Fitting a Minibinder to a Nostocales ASCH Domain

A surface that mixes greasy side chains with charges and exposed backbone poses a chemical problem: a binder must cover the nonpolar patches while replacing the water it strips from polar groups. The target here, an ASCH domain-containing protein from Nostocales, presented such a surface to a 64-residue minibinder. Every structure and binding outcome below was computed, and none was measured.

Target sequence: MILSFSLTSKLARERGVPDPLYTGLKTVSRRFWSSKHAATWIKAYKEGRIIHDAWSNAPFVGGAQKIGTFKLTCEPYLEYLQDMPESDVLLEGGFWETAQDYINQFSNGDDNQIVWVIRWEDFRPIETKCEVF

Starting binder sequence: LPEAMKGLSPEDKENAFDMMEDFMGLAERQLDRAQRAQGGKPFTPEERRMLMRQALKDFQDLLV

A model of the two together, with the target as the first chain:
Amino acid sequence: MILSFSLTSKLARERGVPDPLYTGLKTVSRRFWSSKHAATWIKAYKEGRIIHDAWSNAPFVGGAQKIGTFKLTCEPYLEYLQDMPESDVLLEGGFWETAQDYINQFSNGDDNQIVWVIRWEDFRPIETKCEVF
Amino acid sequence: LPEAMKGLSPEDKENAFDMMEDFMGLAERQLDRAQRAQGGKPFTPEERRMLMRQALKDFQDLLV
């Protein structure tokens, strides 16, 4: 299974900070998955397949490449975006001061958006790139 | 198919198509909101194509 981290890398570059995926800070993400998309991840997890591929972008985007692997710590689960805990602000990458700032960026004007939450550990880059400066 | 797609397992190809379908669904919802914002008047086929290209470009920069 594949997750793209193009936005994480974009935000890190724009702010001139180390990429939080590579520092190990970013260990949670929220995705607007269809039920069909989520079902394949849940099936994999229930079968004991918990190591997945991190990519620089979606594979159908030009220049996308695998950048590493990560290991799920729980089954992907549903959350109302507005119920995001403050403690996840840092774990999403620390680009926001508050959970409300994160929610405002991704709510798209809808107070009732539901997201799939993915949590991981042990990000292992493919190459020895120093993304921590 | 993009070069990166050629090396994927069947499961990872299916996962990538799921990602593309999710992008298309988000773009369609944005067009529906824009149509409601103009009083429900349908876009012309040309307007729809341009708005879809822009929505997909924006999602490509904003997803993940």

Each mutant was made from, and compared with, the best binder so far, called the working design. Substitutions always refer to the binder.

The first mutant was A16G/G25A, in the binder's first helix. A16 rested on target P59, while G25 had no steady partner. This variant was predicted to bind about as well as the starting design, and it was set aside. G16 only grazed target P59 and F60, and A25 made no lasting contact.

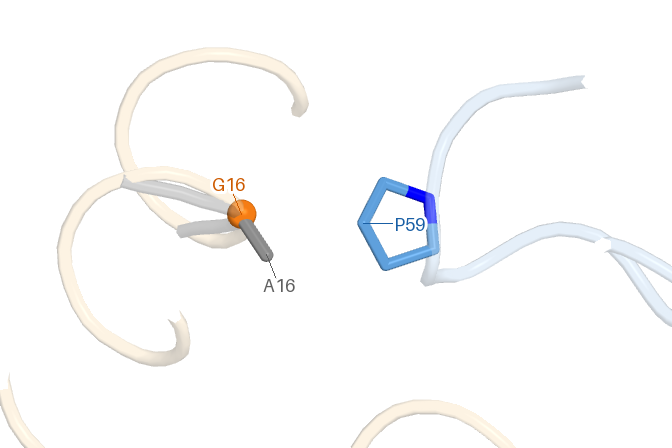
A16G beside target P59, with the old side chain gray, the new one orange and target residues blue. Throughout, dashed lines are the polar contacts of just the one model drawn; the discussion ignores those that don't recur across predictions.

In M19Q/G25A, the methionine being replaced lay against target H37, A58 and P59. The variant was predicted to gain affinity and became the working design. Q19 leaned on target F60, and binder L62 and L63 picked up target F106 and S4. A25 still had no partner, although alanine may have steadied the helix; neither substitution was tested alone.

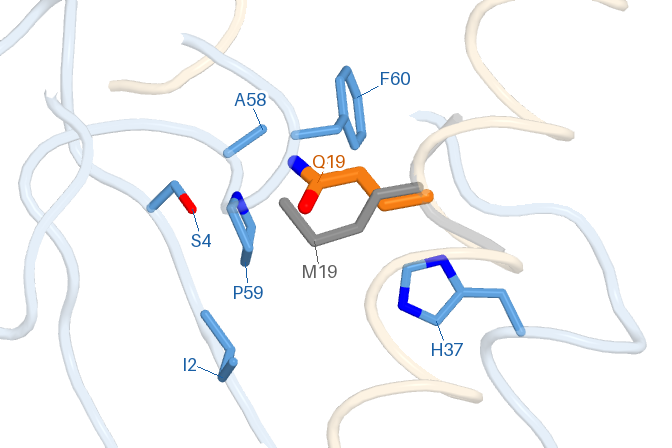
M19Q among target I2, S4, H37, A58, P59 and F60.

Q60E altered the second helix, where glutamine hydrogen-bonded to target N57, touched V61 and made a backbone hydrogen bond with S6. The substitution was expected to weaken the complex and was dropped. Of these contacts, glutamate kept only the one with target S6. Unlike an amide, a carboxylate cannot donate a hydrogen bond, which may explain the loss of target N57.

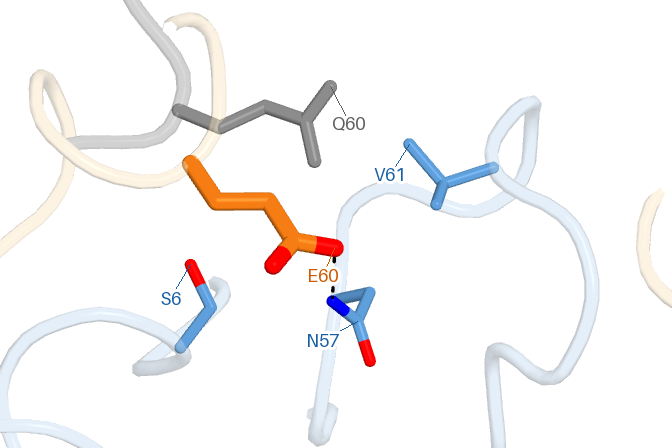
Q60E with target S6, N57 and V61.

A4P/N15S changed the opening loop, where A4 touched target W55, and the first helix, where N15 lay on target M1 and hydrogen-bonded to H37 and the I2 backbone. This variant was a stronger predicted binder, and both substitutions were retained. P4 spread across target W55, P59 and A64, while S15 kept the backbone bond and nestled against target M1 and I2. Binder E11, D18 and Q19 gained hydrogen bonds to the target's M1 backbone, T40 and I2 backbone, respectively. Proline's ring and serine's small size may both have improved the fit.

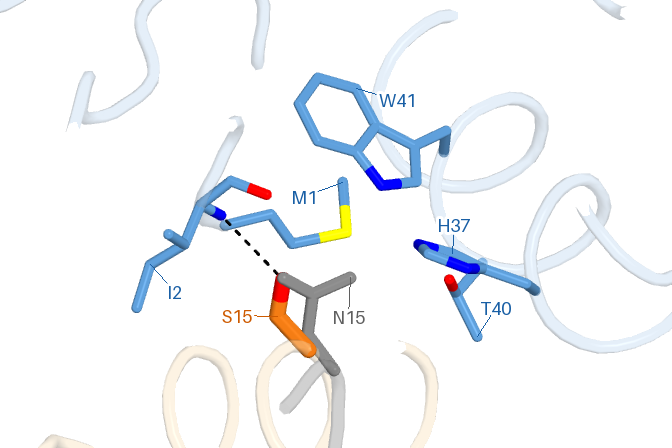
N15S among target M1, I2, H37, T40 and W41.

S15M/E21W replaced that serine, with its bond to the target I2 backbone, and a glutamate that formed a salt bridge with target K36. The variant was predicted to lose much affinity and was discarded. M15 touched target M1, H37 and T40 without the hydrogen bond, and W21 found no steady partner. Binder E11 and D12 also lost their bonds to the target M1 backbone, suggesting crowding by methionine, though the missing salt bridge could have mattered too.

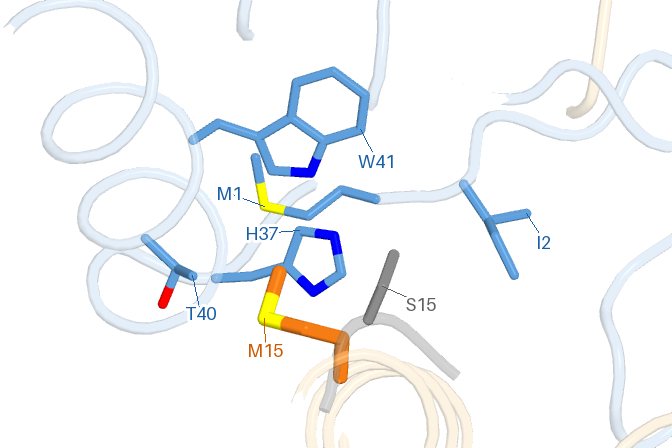
S15M among target M1, I2, H37, T40 and W41.

D12E/D22N involved two aspartates of the first helix. D12 bonded to the target M1 backbone and touched I2, close to the like charge of D53; D22 hydrogen-bonded to target H37 and to the side chain and backbone of S34. The pair was expected to weaken the complex greatly and was not kept. No reliable bound arrangement emerged. These polar contacts may need aspartate's exact reach or charge, but the two effects could not be separated.

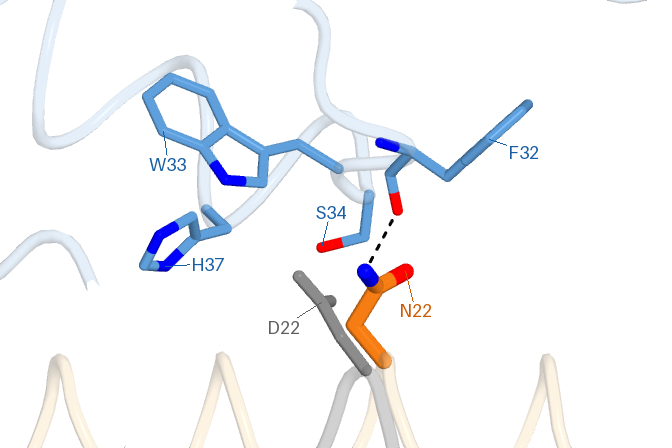
D22N near target F32, W33, S34 and H37.

D12E/D18L combined the same lengthening with replacement of D18, which paired with target K36, touched H37 and hydrogen-bonded to T40. Modelled binding was far weaker, so the working design stood. E12 stayed near target D53 but lost its bond to the M1 backbone. L18 covered the same neighbors as aspartate with neither salt bridge nor hydrogen bond. Either loss of polar pairing could have been responsible.

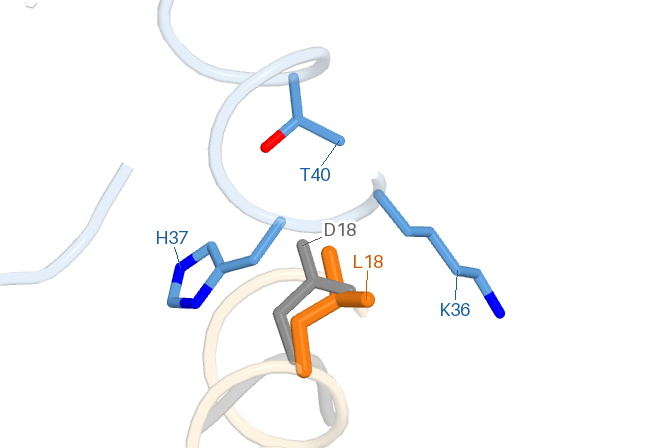
D18L against target K36, H37 and T40.

A16G was next made alone, removing the methyl group that rested on target P59. The variant was predicted to gain affinity and became the working design. Glycine again barely reached target P59 and F60, but in the second helix L56 now met target F60 and D61 met target L7. Removing the methyl may have let the binder settle differently. The contrast with the first mutant suggested that the benefit depended on the substitutions acquired since then.

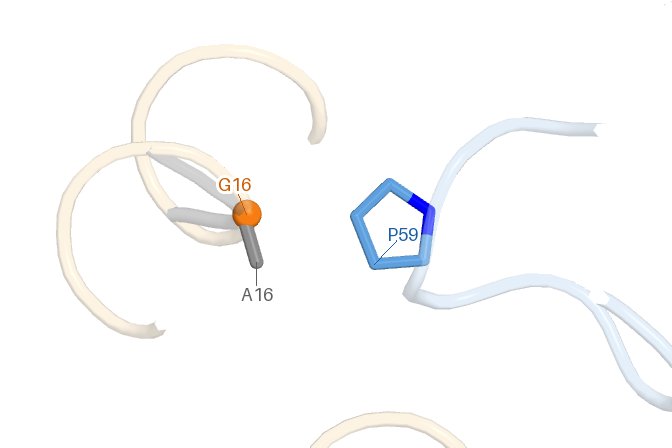
A16G beside target P59.

E11W/D22M replaced E11, which held the target M1 backbone and formed a salt bridge with R49, and D22, the partner of target S34 and H37. The pair was expected to destabilize the complex severely and was rejected. The binder could not be placed with confidence. Neither new side chain could reproduce a carboxylate's interactions, a plausible cause at either position.

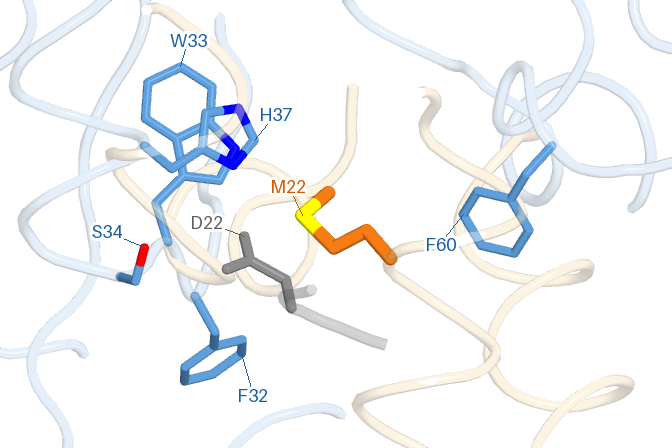
D22M, overlaid on the earlier design's pose, near target F32, W33, S34, H37 and F60.

D18E/Q19R lengthened the aspartate serving target K36 and T40, and replaced a glutamine that by now hydrogen-bonded to target S4 and the I2 backbone. This variant was a far weaker predicted binder and was abandoned. With no dependable model of the complex, the cause was uncertain, though arginine's bulk and charge might have fitted poorly in the glutamine's space.

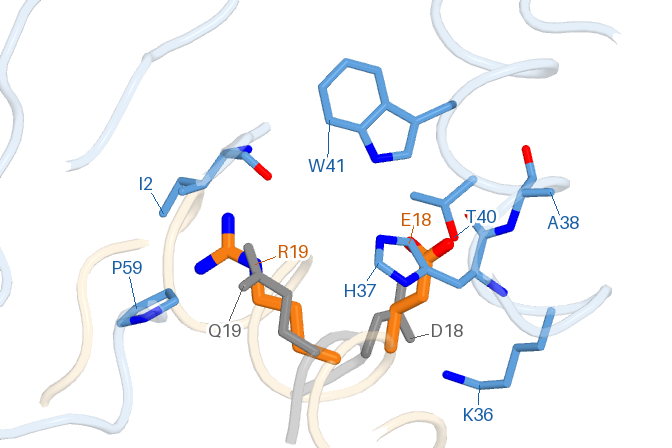
Q19R and D18E, overlaid on the earlier design's pose, among target I2, K36, H37, A38, T40, W41 and P59.

D18E alone changed just the aspartate that contacted target K36, H37 and T40. It was predicted to keep roughly the affinity of the working design, which retained D18. Glutamate preserved the contacts with target H37 and T40 but lost the salt bridge, and binder D22 released the target S34 backbone. That salt bridge thus seemed dispensable, and Q19R became the likelier cause of the preceding result.

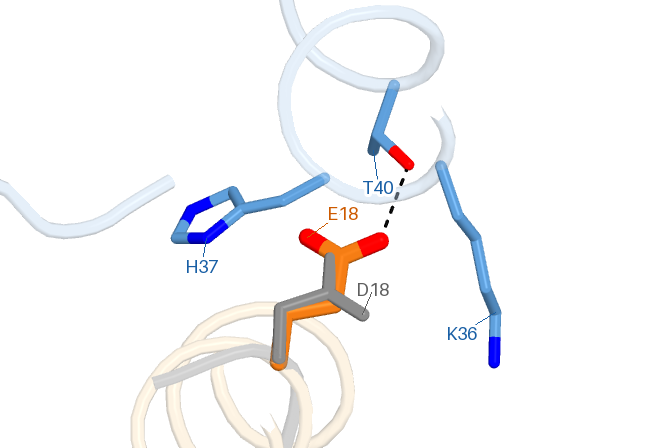
D18E with target K36, H37 and T40.

L62V shortened a second-helix leucine that lay against target F32 and F106. It was expected to weaken the complex and was not adopted. Valine reached only target F32, and binder V64 lost touch with target Y102. Leucine's extra length was apparently needed to span both aromatic rings.

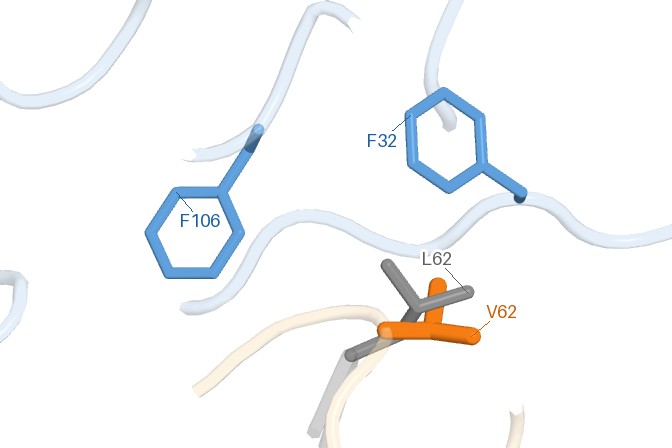
L62V with target F32 and F106.

P4A/D18L removed the proline lying on target W55, P59 and A64, along with the carboxylate facing target K36 and T40. The variant was computed to bind far more weakly and was discarded. It yielded no trustworthy pose. Both mutants containing D18L had fared badly, but each carried another substitution, so leucine alone could not be blamed.

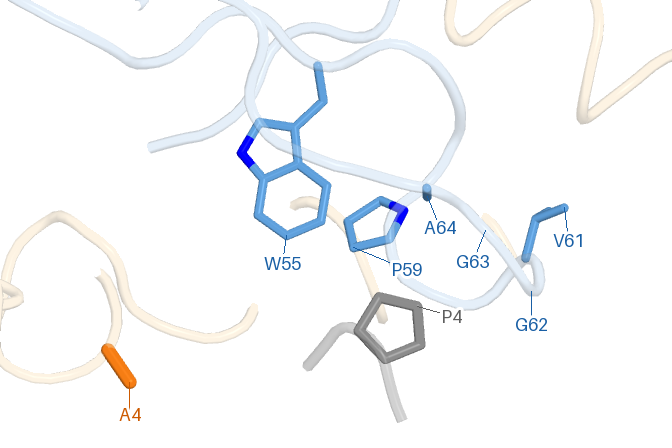
P4A, overlaid on the earlier design's pose, near target W55, P59, V61, G62, G63 and A64.

F23N exchanged a first-helix ring that rested on target F60 for a small amide. The variant was predicted to lose a great deal of affinity, and F23 stayed. Asparagine scarcely touched target F60, and binder D18 and Q19 lost their hydrogen bonds to target T40 and the I2 backbone. The aromatic contact probably helped to position the whole helix.

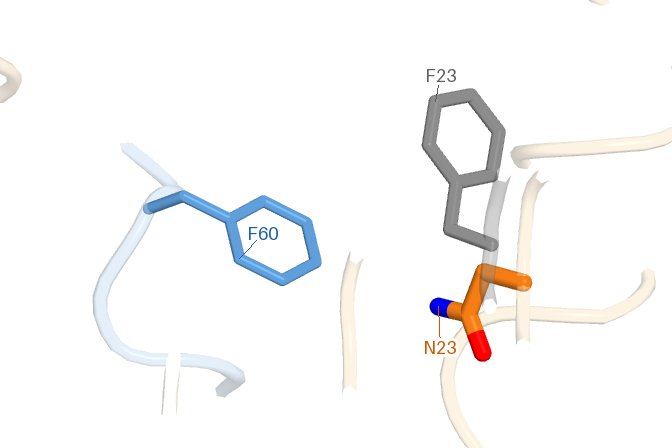
F23N beside target F60.

D22L/Q60L put leucine in place of the aspartate bonded to target S34 and H37 and the glutamine bonded to target N57. The pair was expected to weaken the complex sharply and was rejected. No convincing binding mode was found. Leucine could supply neither side chain's hydrogen bonds, and may have left polar target groups unsatisfied at both sites.

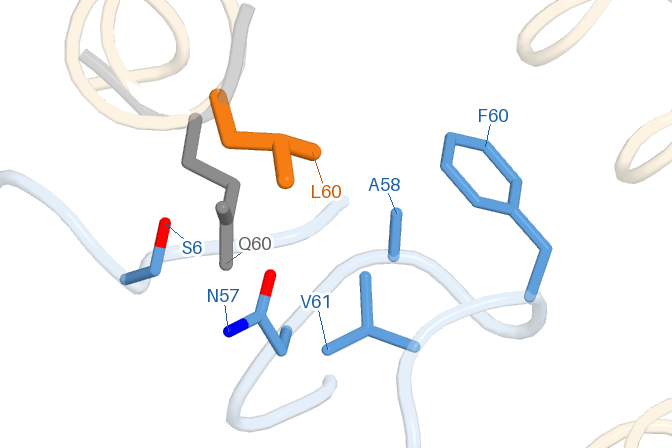
Q60L among target S6, N57, A58, F60 and V61.

D12R/F59Q reversed the charge of the aspartate that held the target M1 backbone near D53, and replaced a second-helix phenylalanine lying on target F60. This variant was a much weaker predicted binder and was set aside. Its placement was too uncertain to reveal contacts. Any attraction between arginine and target D53 was presumably outweighed by disruption of the backbone bond, the aromatic contact or both.

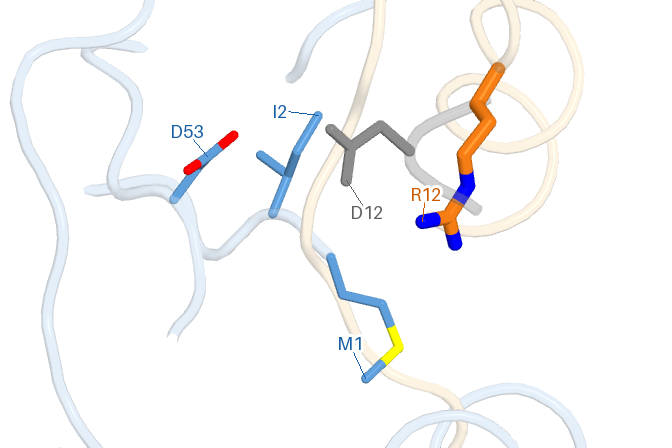
D12R, overlaid on the earlier design's pose, near target M1, I2 and D53.

L63R changed the binder's tail, where leucine lay on target S4 and R31 and made backbone-to-backbone hydrogen bonds with S6 and L7. The variant was predicted to lose affinity and was not kept. Arginine hydrogen-bonded to target S4, but it brought positive charge close to target R31, and the backbone pairing disappeared. Repulsion probably displaced the tail.

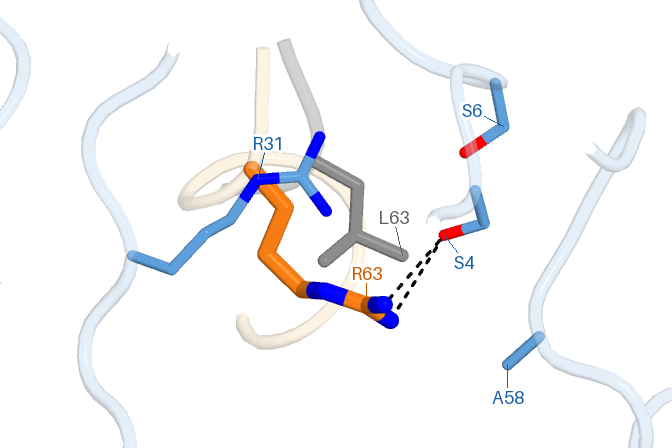
L63R among target S4, S6, R31 and A58.

The best design overall therefore carried A4P/N15S/A16G/M19Q/G25A. It was predicted to bind far better than the starting design, with a confidently modelled interface.

Final binder sequence: LPEPMKGLSPEDKESGFDQMEDFMALAERQLDRAQRAQGGKPFTPEERRMLMRQALKDFQDLLV

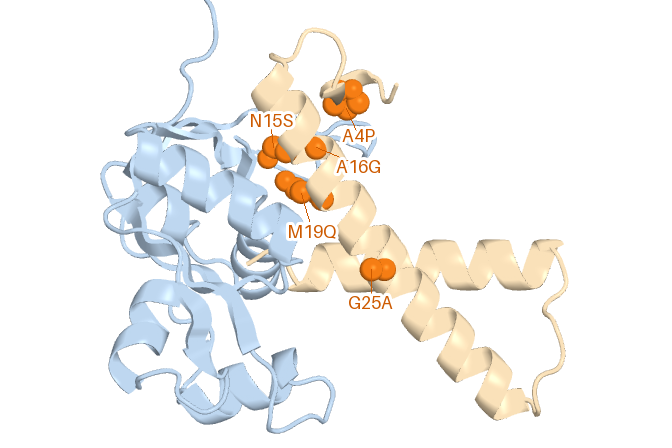
The whole final complex, with the target pale blue, the binder pale orange and side chains that differ from the start shown as orange spheres.

Taken together, the predictions favored nonpolar cover for the target's aromatic residues. Binder F23 on target F60 and L62 across target F32 and F106 had the clearest support. Binder F59 on target F60, P4 on target W55 and P59, and V64 against target W96, Y102 and F106 added to that cover. In the tail, leucine was preferred at position 63, with its backbone paired to target S6 and L7.

Elsewhere the predictions favored closely fitted polar groups: binder E11, D12, S15 and Q19 along the target's first residues, D22 at target S34 and H37, an acid of either length at position 18 beside target T40, and Q60 at target N57. Glycine suited binder position 16 once the other substitutions were present. The changes to avoid were shrinking binder F23 or L62, placing an acid at position 60 and bringing positive charge to target R31. Enlarging the first helix's polar contact residues or making them greasy was also generally disfavored, though that evidence came from paired substitutions.